Substitutions in a nanobody designed against the bacterial addiction module toxin RelE

RelE target sequence: MHRLLFTTQAKKDYEALHGKLKAQVDKGLERICKNPHVGKPLGGELKGSRSERVSSFRIIYRIYEKTVEVLVLVIEHRKSVYGGH

Starting nanobody (VHH), numbered sequentially along the chain: QVQLQESGGGTVQPGGSLKLSCSAAPEISFSLRSVGWFRQAPGQEREFVAGISGYGGSTYYADSVKGRFTISRDNAMNAVYLQMNSVKAEDTAVYYCAAGDLFTDPTREDSFGYWGQGTQVTVSS

Co-folded model of the target and the binder:
């Protein structure tokens, strides 16, 4: 399993979660640590990062293969395609 | 409704060894959670014994057990253990397993949300 690291923002995002959503995010983090390539690679400004979907939220993270670590950048609500740019 | 369950308690001679185990209900994974062992002797307050932080995975021990007890976690078995070596009469207590979330302080009793019912350890000379 990869070692899990959090940015300050990701820790804030995590601590704001409660109930079922928190439980689902916990399972998502577990999936990422077991196999970091489960998330989709991101492009553009987020190139080098991956996204793992959890309900209406997503976990954005980076993989550091040399140190066997995953850095969680943010845990955020997925943007609507209709209203987002 | 049992969320965590301790096992492995019993009677052991001074200087002996004993291994405690903690299992969880299927919906509770010990992976990425802070976990801890606490103990309570008759007439005393429950005290911290050993813990593993969820974030960073650091281990912590009470001074009274450092060098004698080892906490560990097996994610494949979804279990937490307390290896008790060189036990003393003062180790006699009910031992409780606890689990929190990723950032729970494993040394603080009041920070844990899940507790077992306890298992008795008796050190008799």
């Amino acid at each position: 399993m990869h070692r899990l690291l959090f940015t300050t923002q990701a820790k804030k995002d995590y601590e704001a979660l409660h109930g079922k959503l928190k439980a689902q995010v916990d399972k998502g983090l577990e999936r990422i640590c077991k196999n970091p390539h489960v998330g989709k690679p991101l492009g553009g400004e987020l190139k080098g990062s991956r996204s793992e979907r959890v309900s209406s939220f997503r976990i954005i993270y980076r993989i550091y293969e040399k140190t066997v670590e995953v850095l969680v950048l943010v845990i955020e609500h997925r943007k609507s395609v209709y209203g987002g740019h | 409704q049992v969320q965590l369950q301790e096992s492995g308690g019993g009677t052991v001679q001074p200087g002996g060894s004993l291994k405690l185990s903690c299992s969880a209900a299927p919906e509770i994974s010990f992976s990425l959670r802070s976990v801890g062992w606490f103990r309570q002797a008759p007439g005393q307050e429950r005290e911290f014994v050993a813990g593993i932080s969820g974030y960073g995975g650091s281990t912590y021990y009470a001074d009274s057990v450092k060098g004698r007890f080892t906490i560990s976690r097996d994610n494949a078995m979804n279990a937490v253990y307390l290896q008790m070596n060189s036990v003393k009469a003062e180790d006699t207590a009910v031992y409780y397993c606890a689990a929190g979330d990723l950032f729970t302080d494993p040394t603080r009793e009041d920070s844990f949300g899940y507790w077992g019912q306890g298992t008795q350890v008796t050190v008799s000379s």

All structures and binding effects were predicted computationally, and none was measured experimentally.

(1) The first mutant combined the nanobody substitutions S31F, Y55S and F103Y, and it ranked far worse than the starting baseline. In the baseline, S31 (CDR1) hydrogen-bonded to RelE E30, Y55 (CDR2) lay against RelE L5 and F6 and hydrogen-bonded to the F6 backbone, and F103 (CDR3) rested on RelE F6, K11 and Y14. The mutant could not be placed reliably, and no single substitution could be blamed.

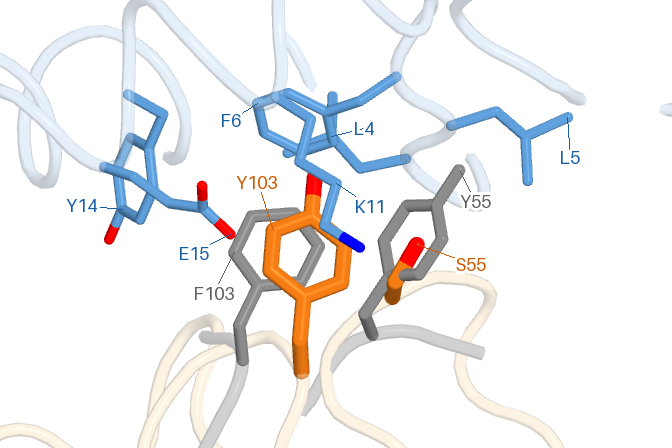
F103Y and Y55S near RelE L4, L5, F6, K11, Y14 and E15, with old side chains gray, new ones orange and target residues blue. These views use one predicted model apiece and draw its polar contacts as dashes; the text counts only contacts that most of the models share.

(2) S31A with F103D also came out far behind in the prediction, and its binding mode was unresolved. Alanine lacks the hydroxyl for a hydrogen bond to RelE E30, while aspartate would put a charge where a ring had met RelE F6 and Y14. Either change may have contributed.

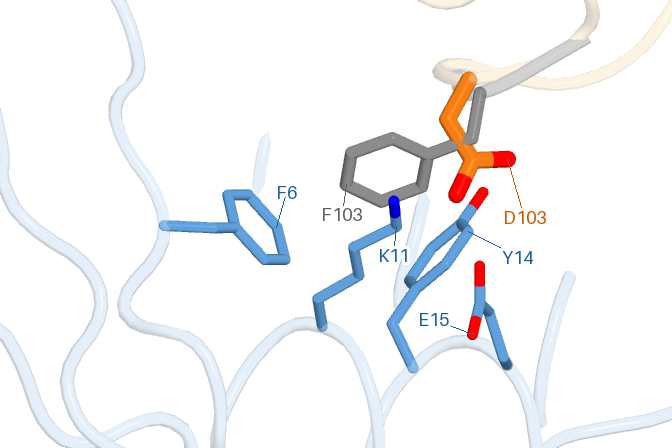
F103D, superimposed on the baseline pose, with RelE F6, K11, Y14 and E15.

(3) F103L alone was predicted to be strongly deleterious. Leucine kept the hydrophobic character but removed the aromatic ring facing RelE F6, K11 and Y14. This baseline may have depended on that ring, although no dependable complex emerged to show why.

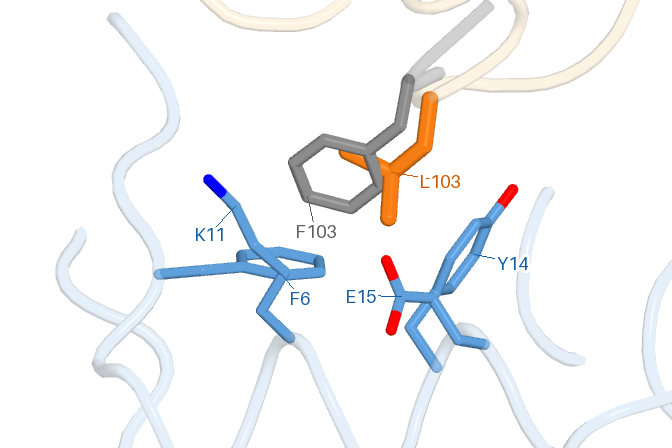
F103L beside RelE F6, K11, Y14 and E15.

(4) The CDR1 substitution L32F ranked worse. Nanobody L32 had nestled among RelE L4, L29, E30 and C33, a largely hydrophobic patch where a strand meets a helix. The mutant's placement was uncertain, but a rigid ring may have been too bulky for this site.

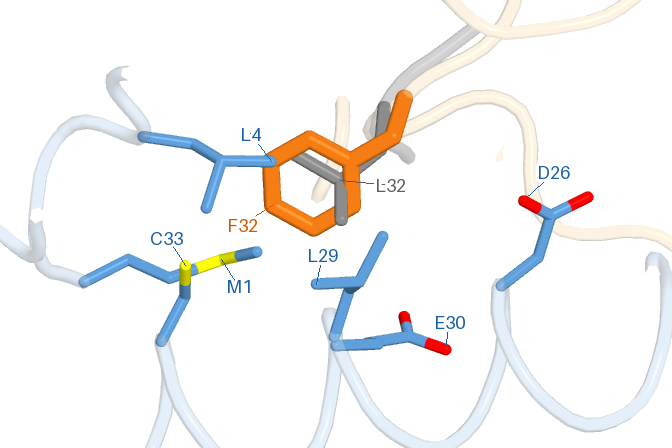
L32F with RelE M1, L4, D26, L29, E30 and C33.

(5) Together, L32I, Y55G and L102V came out ahead and became the baseline. I32 kept leucine's contacts and also reached RelE D26, while the smaller V102 (CDR3) still met RelE F6 and Y14. G55 gave up tyrosine's interactions and formed a backbone-to-backbone hydrogen bond with RelE L4, perhaps because glycine let the loop approach that strand. Nanobody S31 and N75 also gained contact with RelE M1. The gain could not be assigned to any one substitution.

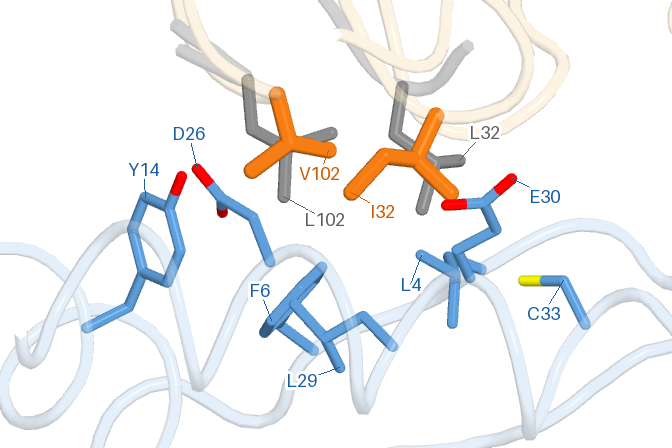
L32I and L102V among RelE L4, F6, Y14, D26, L29, E30 and C33.

(6) The CDR1 combination P26Y, I32V and R33Y was predicted to be roughly neutral and was not retained. Y26 made a backbone hydrogen bond with RelE K27, which proline had only grazed. V32 still met RelE L29 and E30 but lost L4, D26 and C33. At nanobody position 33, a salt bridge to RelE D26 gave way to a hydrogen bond and packing. Gains and losses may have cancelled.

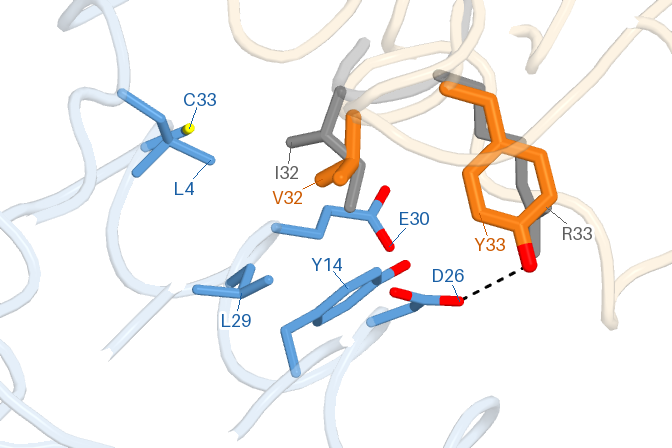
I32V and R33Y with RelE L4, Y14, D26, L29, E30 and C33.

(7) A mutant carrying I32S and V102L ranked far worse and yielded no reliable complex. Small, polar serine would be expected to cover RelE L4, L29 and C33 poorly compared with isoleucine. Its effect could not be separated from that of the larger leucine opposite RelE F6 and Y14.

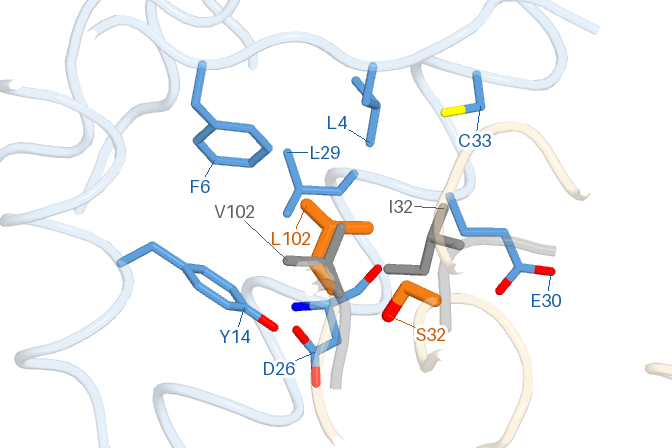
I32S and V102L near RelE L4, F6, Y14, D26, L29, E30 and C33.

(8) G55D fell far behind in the prediction. Aspartate only brushed RelE L4, L5 and F6, and the backbone hydrogen bond to L4 passed from nanobody residue 55 to G56. This suggested that the loop had shifted to accommodate a charged side chain poorly suited to the hydrophobic strand.

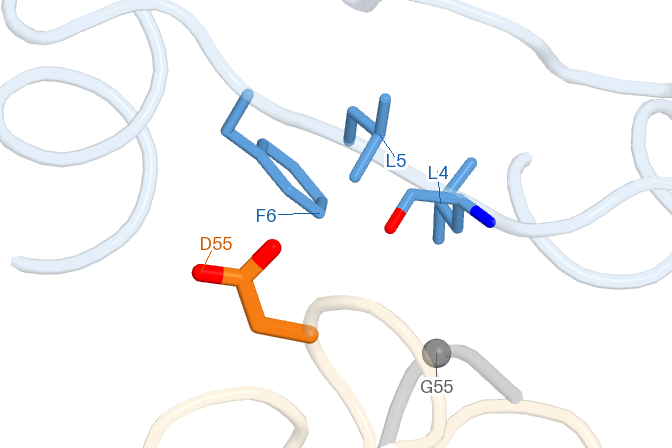
G55D alongside RelE L4, L5 and F6.

(9) At the next CDR2 position, G56L was predicted to be deleterious. Glycine had scarcely reached RelE R3, whereas leucine lay against both R3 and L5. The added contact did not explain the result, though the loop may have needed glycine's backbone freedom.

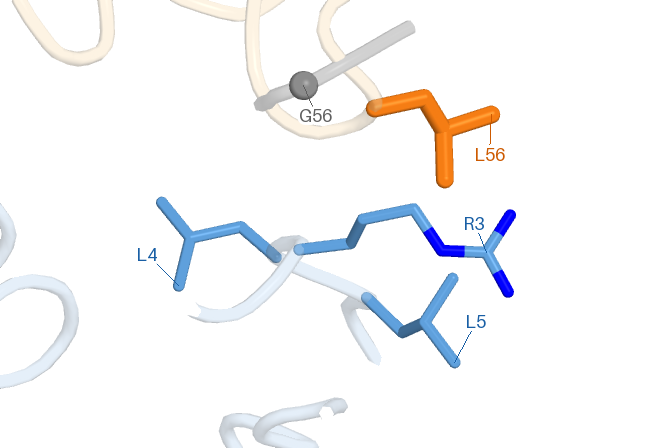
G56L alongside RelE R3, L4 and L5.

(10) F103L, now made on the mutant 5 baseline, ranked better and was carried forward. Leucine preserved phenylalanine's contacts with RelE F6, K11 and Y14 and added E15, possibly by fitting more closely along the helix. The same substitution had ranked far worse in mutant 3, so its predicted effect depended on the intervening changes at nanobody positions 32, 55 and 102, taken as a group.

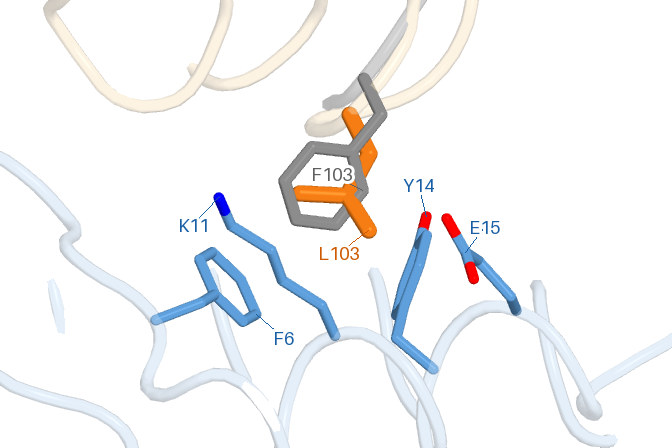
F103L with RelE F6, K11, Y14 and E15.

(11) The pair S31L and R108K was predicted to be beneficial and gave the next baseline. S31 had touched RelE M1 and hydrogen-bonded to E30, whereas L31 packed against M1, E30 and K34, plausibly using the nonpolar parts of those side chains. Nanobody S29 also lost its hydrogen bond to RelE E30. CDR3 residue 108 had no persistent target contact before or after, making S31L the likelier contributor, although it was not tested alone.

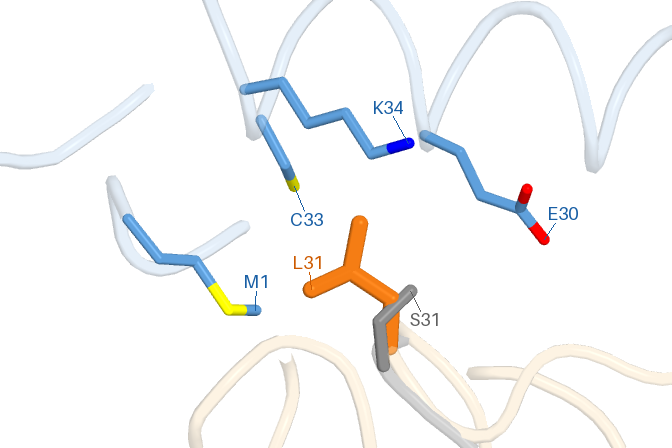
S31L beside RelE M1, E30, C33 and K34.

(12) With V102L alone, the nanobody ranked far worse. Leucine retained valine's contacts with RelE F6 and Y14 and even added a backbone hydrogen bond with Y14, but nanobody L103 lost its packing against F6. The extra bulk may have disturbed the way the neighbouring CDR3 residues shared this aromatic surface.

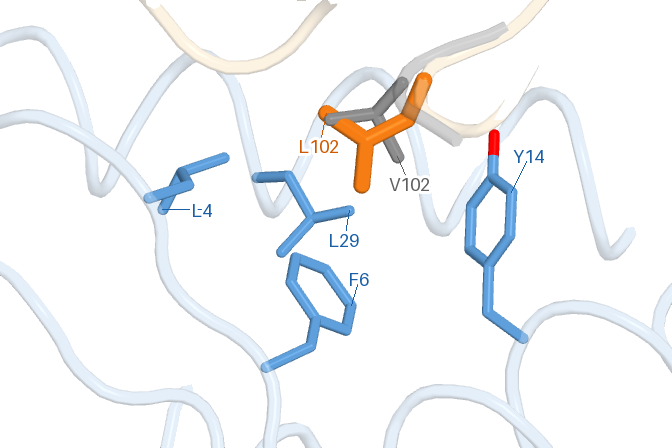
V102L among RelE L4, F6, Y14 and L29.

(13) G56S came out behind the baseline. Glycine had made only glancing contact with RelE M1 and R3, while serine formed a backbone hydrogen bond with R3. As with G56L, a new interaction accompanied a poorer prediction, consistent with a conformational preference for glycine.

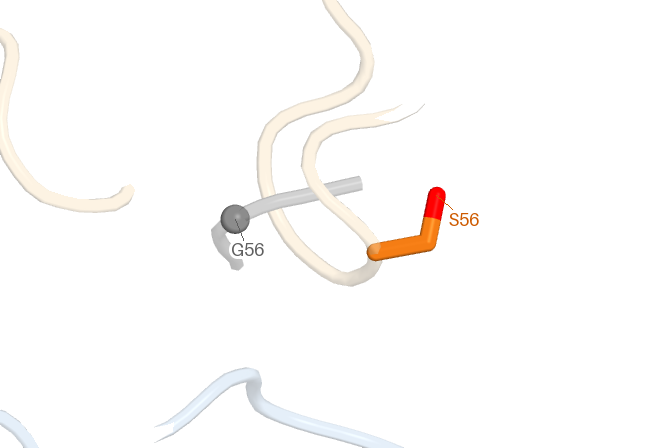
G56S, with the baseline nanobody superimposed on the mutant pose and no RelE residue near enough to be drawn.

(14) Combining S29E with L103M was predicted to be strongly deleterious and left the binding mode undetermined. Glutamate in CDR1 could have been repelled by RelE E30, which serine had only skimmed. Flexible methionine might also have fitted RelE F6, K11, Y14 and E15 less well than leucine.

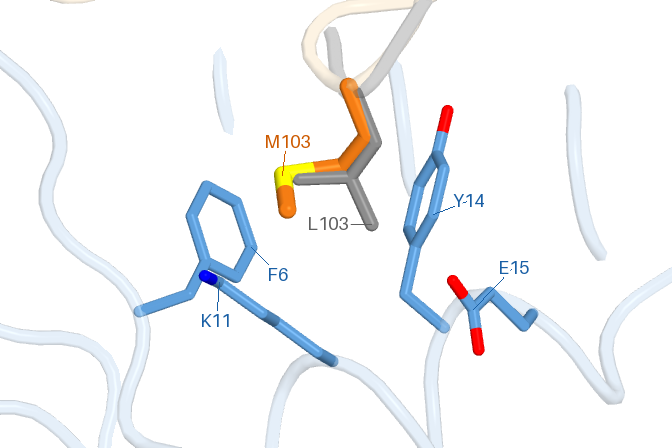
L103M, superimposed on the baseline pose, with RelE F6, K11, Y14 and E15.

(15) The mutant with G55L, D101Y and L103F ranked far worse and had no trustworthy orientation on the target. Nanobody D101 (CDR3) had contacted RelE Y14 and K22 and formed a salt bridge with K22, which tyrosine cannot supply. G55L may have hindered the backbone bond to RelE L4, and L103F reversed an earlier gain. Their separate effects were unknown.

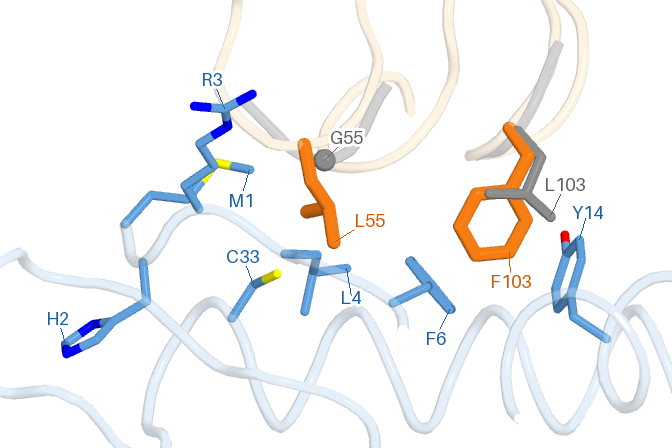
L103F and G55L, superimposed on the baseline pose, with RelE M1, H2, R3, L4, F6, Y14 and C33.

(16) S29D came out far behind in the prediction. Where serine had made only marginal contact, aspartate pressed against RelE E30 and brought the negative charges close together. Repulsion was the likely cause, an interpretation also compatible with the S29E-containing mutant 14.

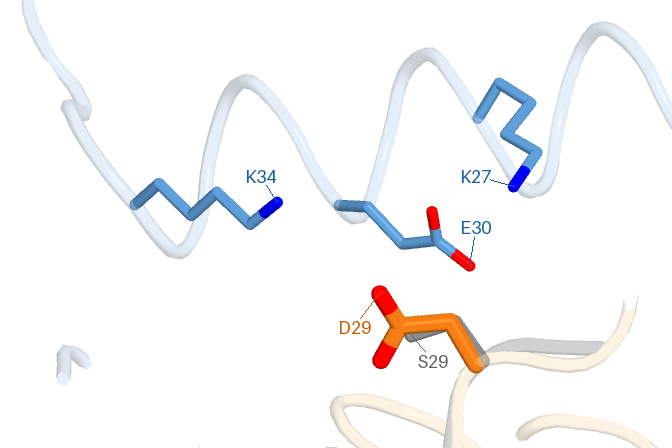
S29D near RelE K27, E30 and K34.

The best design overall was mutant 11, which carried S31L, L32I, Y55G, L102V, F103L and R108K relative to the start. It ranked far better than the starting nanobody, and its interface was predicted with confidence.

Final sequence: QVQLQESGGGTVQPGGSLKLSCSAAPEISFLIRSVGWFRQAPGQEREFVAGISGGGGSTYYADSVKGRFTISRDNAMNAVYLQMNSVKAEDTAVYYCAAGDVLTDPTKEDSFGYWGQGTQVTVSS

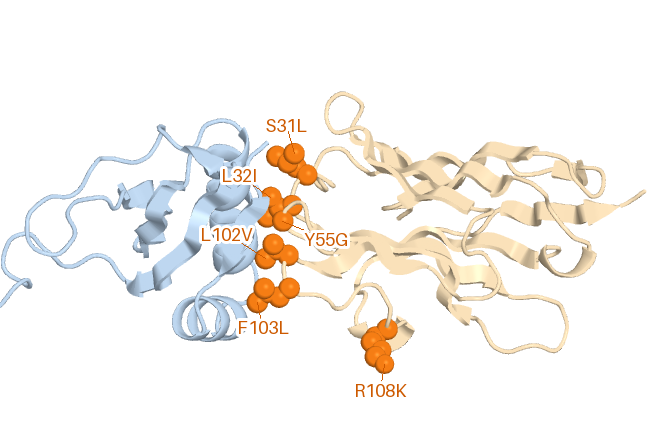
The final complex, with RelE pale blue, the nanobody pale orange and side chains that differ from the start as orange spheres.

Taken together, the predictions favored an interface carried by nanobody positions 31, 32, 55 and 101–103. In CDR1, they favored aliphatic side chains: leucine at 31 against RelE M1, E30 and K34, and isoleucine at 32 in the patch around RelE L4, L29 and C33. In CDR2, they favored glycine at 55, with its backbone bonded to RelE L4, and another glycine at 56. In CDR3, they favored keeping aspartate at 101 opposite RelE K22, followed by a compact valine and a leucine on RelE F6 and Y14. Leucine at 103 was preferred only after the substitutions of mutant 5.

The predictions disfavored an acidic residue at nanobody position 29, phenylalanine at 32, aspartate at 55, the side chains tried at 56, and leucine at 102 beside L103. Extra packing or a new hydrogen bond did not by itself improve predicted binding.